# Designing a nanobody against a PadR family regulator

The target, a PadR family transcriptional regulator from Tissierella: MISSQLLKGVLDSCILKIVSCKETYGYLIVQELNDLGLEIQEGTVYPILLRLEKKGFLKSERRTSDIGPVRKYLSITDEGLKEIERFKDEWSILENIVDKIMDIEV

The starting binder, a 126-residue nanobody: AVQLQASGGGFVQPGGSLRLSCAASGFTDDDYAIGWFRQAPGKEREFVSAIVLPGDFTYYADSVKGRFTISRDNSKNTVYLQMNSLRAEDTATYYCARADLWYIDSFLQGGGADVWGQGTQVTVSS

Backbone model:
């Protein structure tokens, strides 16, 4: 169980990475996050998708399907790929600092 | 402000027909769905039918497929639900609702709506 406060600031980039792996849509992103053990509702994910699209990290297009409803499909942009790499670097720094603090012996 | 006004409910005998209307105001023709939901006393609200605009893609719950038809007028401001071969189990308060297309999967399962209309009562009884 991870608190919503702890997820603040990292969830955008996690979603962005999921989108970068293949074209997907919102419902599958919500499923994948929950399958990974995050307790995330669609009401949390969809505003993030809109924000990422507005920033130019994602783009969406509607598509029809033989086996489901018409949906907005998502794909990563070049700027989105750059943002994923920026976050990876930032996360590595943060992880190292937090690990050092948690390993302080009393 | 987006508003929805549902009308057309009433009393009808089993096997009868009714047409519900959902008048919408404040919408653009962006990607969204308009749908019908119903709630019988003591039961949860359930999905009935939806239409995605633009393109008029339609979806139906299994319980109403073949009996109900969702459509819209040429003005794109009114959505209709034609209900034929009505049964006692169709008795419920019917609501129209709207969702952004992002929510389509949830909408077809009874959630995801961002605007709800007032309900209209449909009663199917002898």
């Amino acid at each position: 169980m991870i608190s919503s406060q702890l997820l603040k600031g990292v969830l955008d980039s996690c979603i962005l990475k999921i989108v970068s792996c293949k074209e997907t849509y919102g419902y599958l992103i919500v499923q994948e996050l929950n399958d990974l053990g995050l307790e995330i509702q669609e009401g949390t994910v969809y505003p993030i998708l809109l924000r990422l699209e507005k920033k130019g990290f994602l783009k969406s297009e509607r598509r029809t399907s033989d086996i489901g409803p018409v949906r907005k499909y998502l794909s990563i942009t070049d700027e989105g790929l750059k943002e994923i790499e920026r976050f990876k670097d930032e996360w590595s720094i943060l992880e190292n600092i937090v690990d050092k603090i948690m390993d302080i012996e009393v | 402000a987006v508003q929805l006004q549902a009308s057309g409910g009433g009393f009808v005998q089993p096997g009868g027909s009714l047409r519900l209307s959902c008048a919408a105001s404040g919408f653009t023709d962006d990607d969204y769905a308009i749908g019908w939901f119903r709630q019988a006393p003591g039961k949860e609200r359930e999905f009935v039918s939806a239409i995605v605009l633009p393109g008029d893609f339609t979806y139906y719950a299994d319980s109403v497929k073949g009996r109900f038809t969702i459509s819209r007028d040429n003005s794109k401001n009114t959505v209709y639900l034609q209900m034929n071969s009505l049964r006692a189990e169709d008795t419920a308060t019917y609501y129209c609702a709207r969702a952004d297309l992002w929510y389509i999967d949830s909408f077809l399962q009874g959630g995801g709506a961002d605007v709800w209309g007032q309900g209209t009562q449909v009663t199917v009884s002898s």

## The site

The site combines helical target residues (Tyr27, Glu42, Tyr46, Leu49, Leu50), strands bearing the basic Arg62, Arg71 and Lys72, and a loop containing Pro69 and Val70. The binder's CDR1 reaches Arg62, its CDR2 lies against Arg62 and the loop, and its CDR3 spans helices, strands and loop. Numbering is sequential along each chain and follows no antibody scheme.

All structures are predicted, and each effect comes from comparing computed interfaces rather than from measurement. Each round mutates the baseline, meaning the best binder so far.

## Round 1: p.Tyr103Glu + p.Gln109Arg

In the binder, p.Tyr103Glu + p.Gln109Arg is predicted to weaken binding greatly. Tyr103 rests against target Glu42 and Tyr46, whereas Glu103 only grazes Tyr46. Arg109 gains packing with target Tyr27 and a salt bridge to Glu42, but binder Asp100 loses its bridge to Lys72. Replacing a ring with an acid near Glu42 may be costly, though this pair cannot isolate the cause.

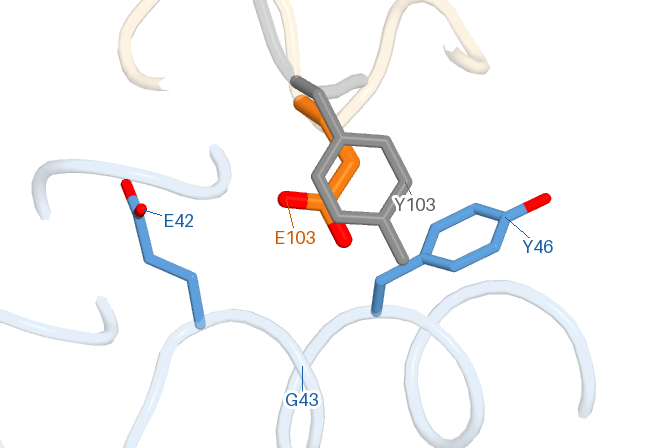
Binder p.Tyr103Glu, with the old side chain gray, the new one orange, and target Glu42, Gly43 and Tyr46 blue. Dashes in these pictures mark polar contacts in a single prediction; the text follows the consensus of the predictions, so the two can differ.

## Round 2: p.Trp102Glu

When p.Trp102Glu is introduced into the baseline, predicted binding declines sharply. Trp102 nestles among target Tyr46, Leu49, Leu50, Ser60, Lys72 and Leu74, and makes a backbone hydrogen bond to Tyr46. The variant cannot be placed reliably, suggesting that a carboxylate is a poor substitute for an indole on this largely nonpolar surface.

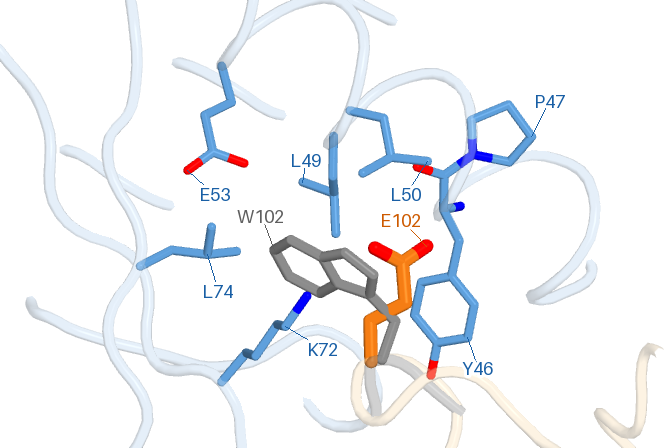
Binder p.Trp102Glu, overlaid on the earlier pose, with target Tyr46, Leu49, Leu50 and Leu74.

## Round 3: p.Leu108Thr

Following p.Leu108Thr, predicted affinity decreases relative to the baseline. Leu108 leans on target Pro69, while Thr108 finds no lasting contact. Threonine is probably too short and polar to cover the proline ring.

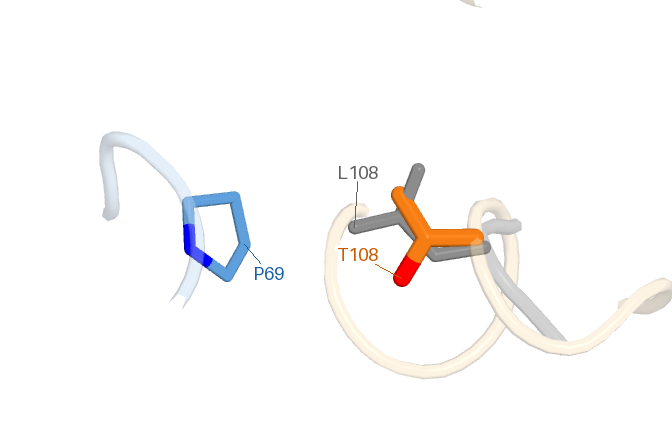
Binder p.Leu108Thr with target Pro69.

## Round 4: p.Ser106Leu

The mutation p.Ser106Leu weakens modelled binding. Ser106 hydrogen-bonds to target Glu42. Leucine still touches that residue, but its side chain has no donor, so the likely cost is giving a carboxylate a greasy neighbour in place of a polar partner.

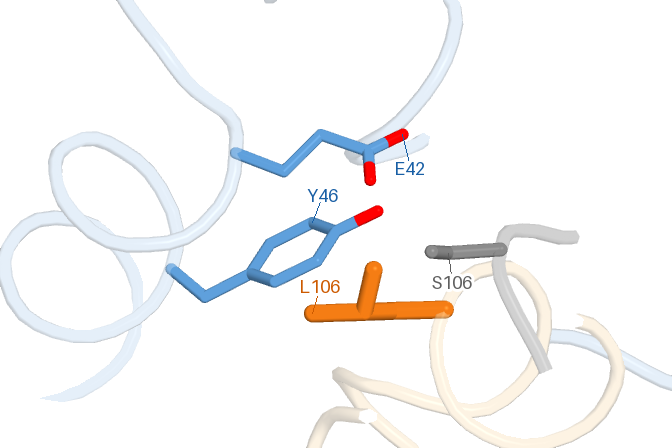
Binder p.Ser106Leu with target Glu42 and Tyr46.

## Round 5: p.Trp102Gly

With p.Trp102Gly in the baseline, computed binding falls steeply. Glycine removes the side chain that spans target Tyr46, Leu49 and Leu74, and no dependable pose emerges. Since no charge is added, losing the indole, perhaps along with some loop rigidity, appears sufficient to do the damage.

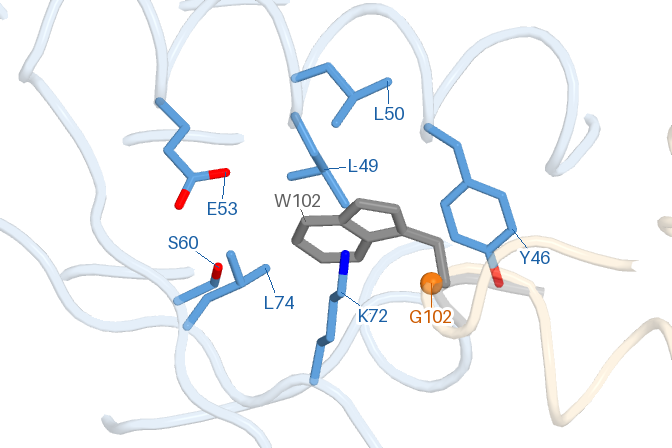
Binder p.Trp102Gly, overlaid on the earlier pose, with target Tyr46, Leu49, Ser60 and Leu74.

## Round 6: p.Trp102Asp + p.Tyr103Met

Expected affinity after p.Trp102Asp + p.Tyr103Met drops far below the baseline. Both binder rings that meet target Tyr46 are gone, and the binder's placement is uncertain. Losing Trp102 could account for this alone, so we learn little about methionine at 103.

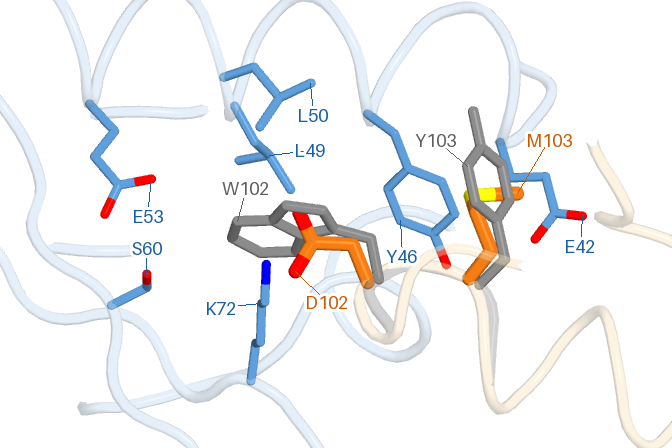
Binder p.Trp102Asp + p.Tyr103Met, overlaid on the earlier pose, with target Glu42, Tyr46 and Leu49.

## Round 7: p.Trp102Leu + p.Tyr103Glu

The pair p.Trp102Leu + p.Tyr103Glu greatly weakens predicted binding. The same two rings are removed, again leaving no trustworthy pose. Leucine keeps position 102 hydrophobic with less surface, but its effect cannot be separated from that of Glu103.

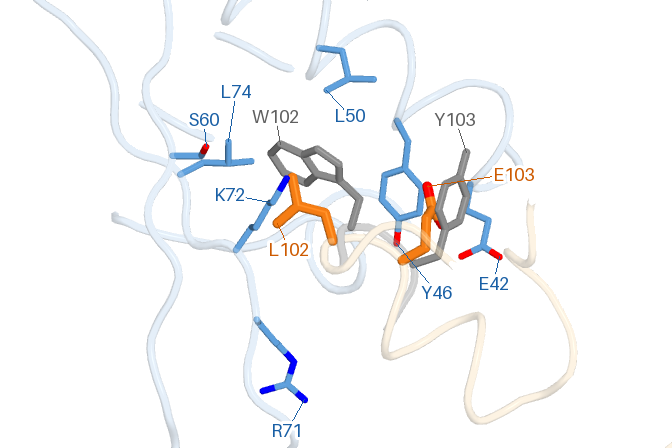
Binder p.Trp102Leu + p.Tyr103Glu, overlaid on the earlier pose, with target Glu42, Tyr46 and Lys72.

## Round 8: p.Pro54Thr + p.Gln109Arg

When p.Pro54Thr + p.Gln109Arg enters the baseline, modelled binding declines. Thr54 keeps the packing against target Arg62 but lacks the backbone hydrogen bond seen with proline. Arg109, like the glutamine, only brushes target Tyr27, and this time forms no bridge to Glu42. Either mutation could be responsible.

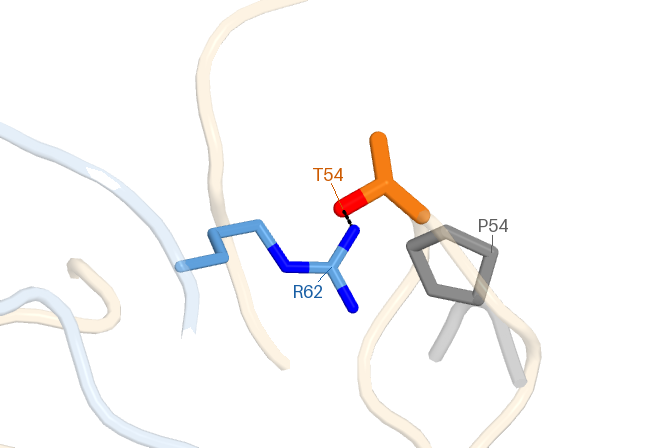
Binder p.Pro54Thr with target Arg62.

## Round 9: p.Trp102Asn + p.Leu108Val

Computed affinity following p.Trp102Asn + p.Leu108Val decreases greatly. Smaller side chains replace those lying against target Tyr46 and Pro69, and the resulting complex is too uncertain to read. The earlier single mutations make the loss of Trp102 the likelier main cause.

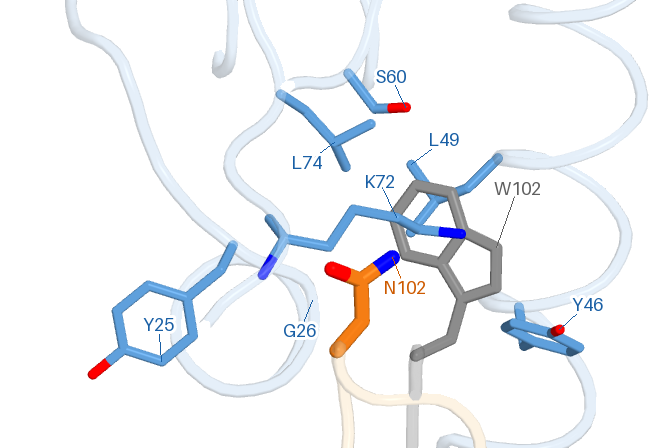
Binder p.Trp102Asn with target Tyr46, Leu49, Lys72 and Leu74.

## Round 10: p.Ile104Tyr

In the binder, p.Ile104Tyr is expected to weaken binding severely. Ile104 fits against target Pro69 and Arg71, while the tyrosine variant has no well-defined pose. The larger ring may not fit, but there are no contacts to confirm this. The starting design remains the baseline.

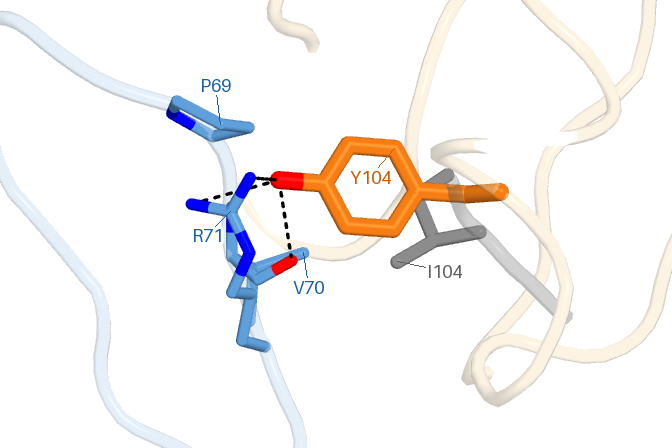
Binder p.Ile104Tyr with target Pro69, Val70 and Arg71.

## Round 11: p.Pro54Phe + p.Asp56Gly

When p.Pro54Phe + p.Asp56Gly is introduced, predicted binding improves, and both mutations join the baseline. Phe54 gives up the backbone hydrogen bond to target Arg62 but covers both Arg62 and Val70. Position 56 has no stable contact before or after.

The salt bridges also shift: binder Asp30 pairs with target Arg62, and binder Asp31 replaces Asp100 as the partner of target Lys72. Broader packing and a more flexible CDR2 may both help, but neither mutation is tested alone.

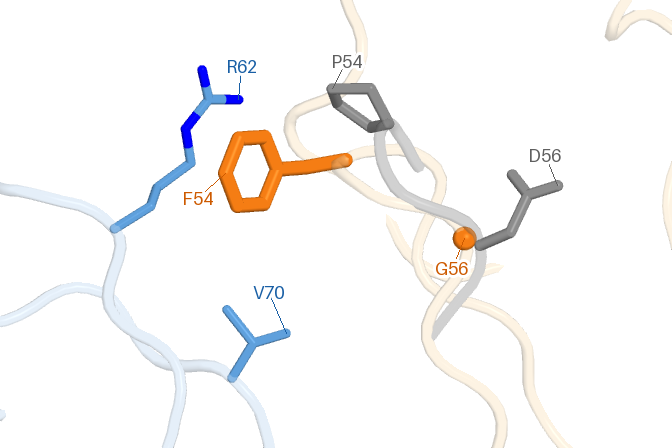
Binder p.Pro54Phe + p.Asp56Gly with target Arg62 and Val70.

## Round 12: p.Asp30Tyr

Against the new baseline, modelled affinity decreases after p.Asp30Tyr. The salt bridge to target Arg62 gives way to a glancing contact. Binder Asp100 regains its bridge to target Lys72 and Trp102 picks up packing with Leu50, but these apparently do not repay the lost charge pair.

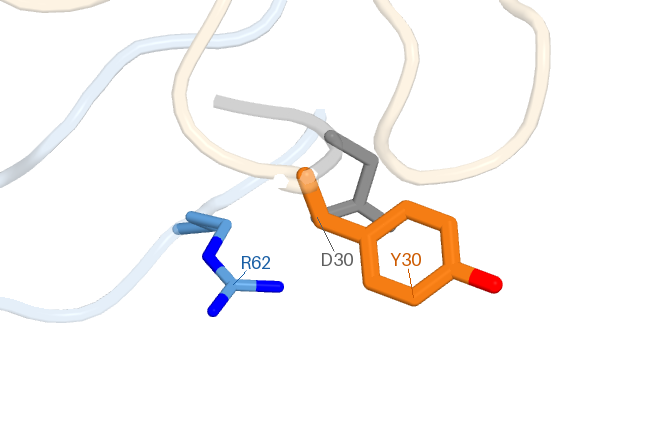
Binder p.Asp30Tyr with target Arg62.

## Round 13: p.Tyr103Glu

On its own, p.Tyr103Glu greatly weakens computed binding. The ring that meets target Glu42 and Tyr46 is lost, and the binder has no reliable placement. This supports the suspicion from round 1: glutamate probably both sacrifices packing and repels Glu42.

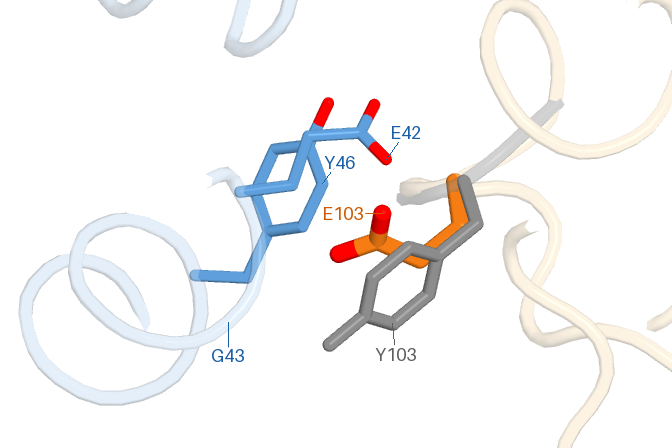
Binder p.Tyr103Glu, overlaid on the earlier pose, with target Glu42, Gly43 and Tyr46.

## Round 14: p.Tyr59Arg

Once p.Tyr59Arg is introduced, predicted binding declines sharply. Tyr59 lies against target Pro69 and hydrogen-bonds to the Val70 backbone; Arg59 holds neither contact. Binder Val52 leaves Val70 as Leu101 reaches it, and binder Phe57 slides from target Thr64 and Val70 to Gly68 and Pro69. The tyrosine thus seems to help align CDR2 on the target loop.

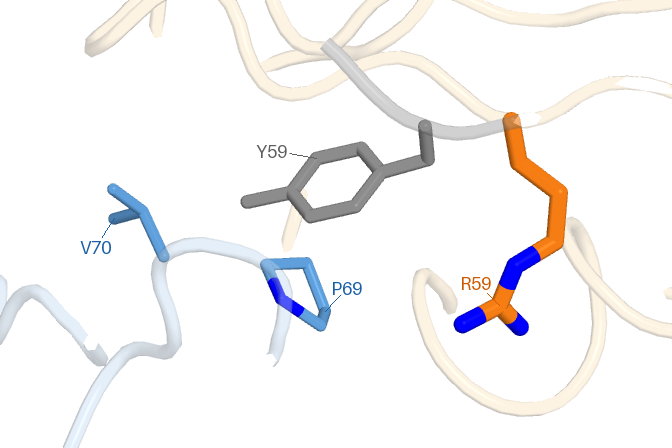
Binder p.Tyr59Arg with target Pro69 and Val70.

## Round 15: p.Tyr103Phe

Predicted affinity increases following p.Tyr103Phe, which is carried forward. Phe103 retains target Glu42 and Tyr46 and adds Gly26, Tyr27, Val45 and Leu49. Without its hydroxyl, the ring can plausibly settle deeper among the helices without burying a polar group.

Binder Asp100 gains packing and a hydrogen bond with target Tyr46, plus the bridge to Lys72. Meanwhile, binder Val52 and Phe54 release target Val70, and Trp102 loses its backbone hydrogen bond to Tyr46.

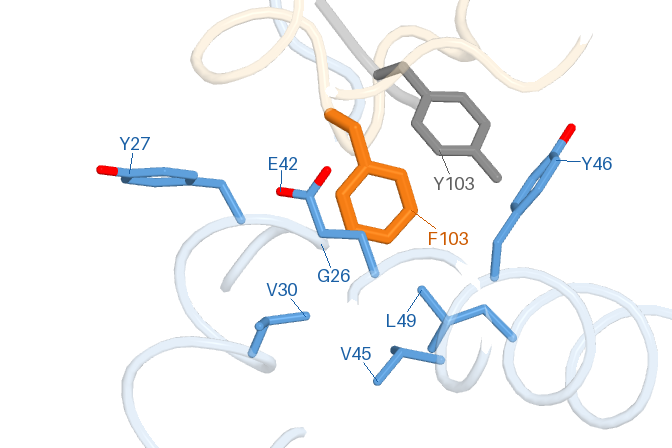
Binder p.Tyr103Phe with target Gly26, Tyr27, Glu42, Val45, Tyr46 and Leu49.

## Round 16: p.Phe57Gly + p.Gly111Arg

Together, p.Phe57Gly + p.Gly111Arg strengthen modelled binding, and both are kept. Gly57 abandons the packing with target Thr64 and Val70, while Arg111 forms a salt bridge to target Glu42 from a previously unengaged position. Binder Ser106 adds packing with Glu42, and Gln109 hydrogen-bonds to target Tyr27.

In exchange, binder Asp30 loses its bridge to target Arg62, Leu101 its packing there, and Tyr59 its hydrogen bond to Val70. The new charge pair is an appealing explanation, but the two mutations are not separated.

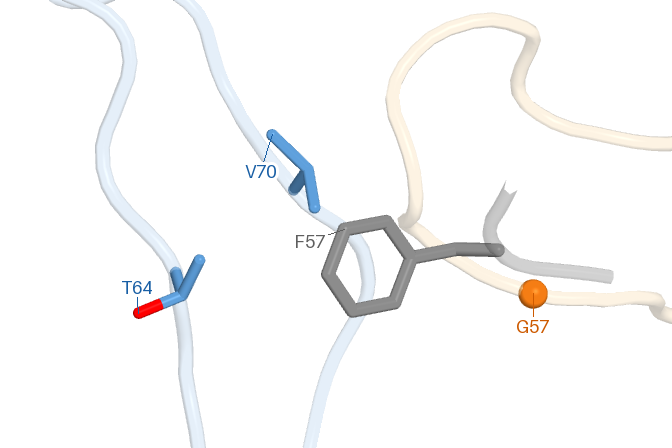
Binder p.Phe57Gly with target Thr64 and Val70.

## The final design

The best design overall carries p.Pro54Phe + p.Asp56Gly + p.Phe57Gly + p.Tyr103Phe + p.Gly111Arg. It is predicted to bind far better than the start, with a confidently modelled interface.

Its sequence: AVQLQASGGGFVQPGGSLRLSCAASGFTDDDYAIGWFRQAPGKEREFVSAIVLFGGGTYYADSVKGRFTISRDNSKNTVYLQMNSLRAEDTATYYCARADLWFIDSFLQGRGADVWGQGTQVTVSS

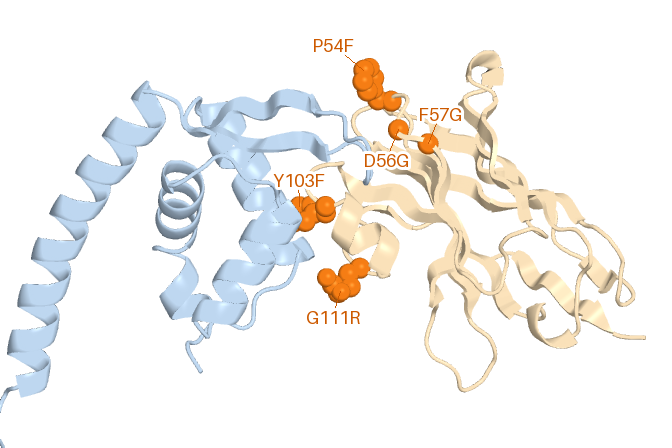
The whole final complex, with the target pale blue, the binder pale orange, and side chains that differ from the start as orange spheres.

## What this target wants from a binder

The predictions favor an aromatic core in CDR3. Binder Trp102 covers target Tyr46, Leu49, Leu50 and Leu74, and in the final model hydrogen-bonds to Ser60 and, backbone to backbone, to Gly26 and Tyr27. Every variant lacking it fares far worse. At binder position 103, phenylalanine is preferred to tyrosine, and glutamate is strongly disfavored.

Around this core, they favor complementary polar groups. Binder Asp31, Asp100 and Asp105 face the basic strand residues Arg62, Lys72 and Arg71, while the hydroxyl of Ser106 and the positive charge of Arg111 meet target Glu42.

Along the target loop and strands, the favored design packs Tyr59 and the aliphatic Ile104 against Pro69, and Phe54 against Arg62. The predictions argue strongly against arginine at binder position 59 and tyrosine at 104. They also disfavor leucine at 106, threonine at 108 and tyrosine at 30, although the last two positions have no steady contact in the final model.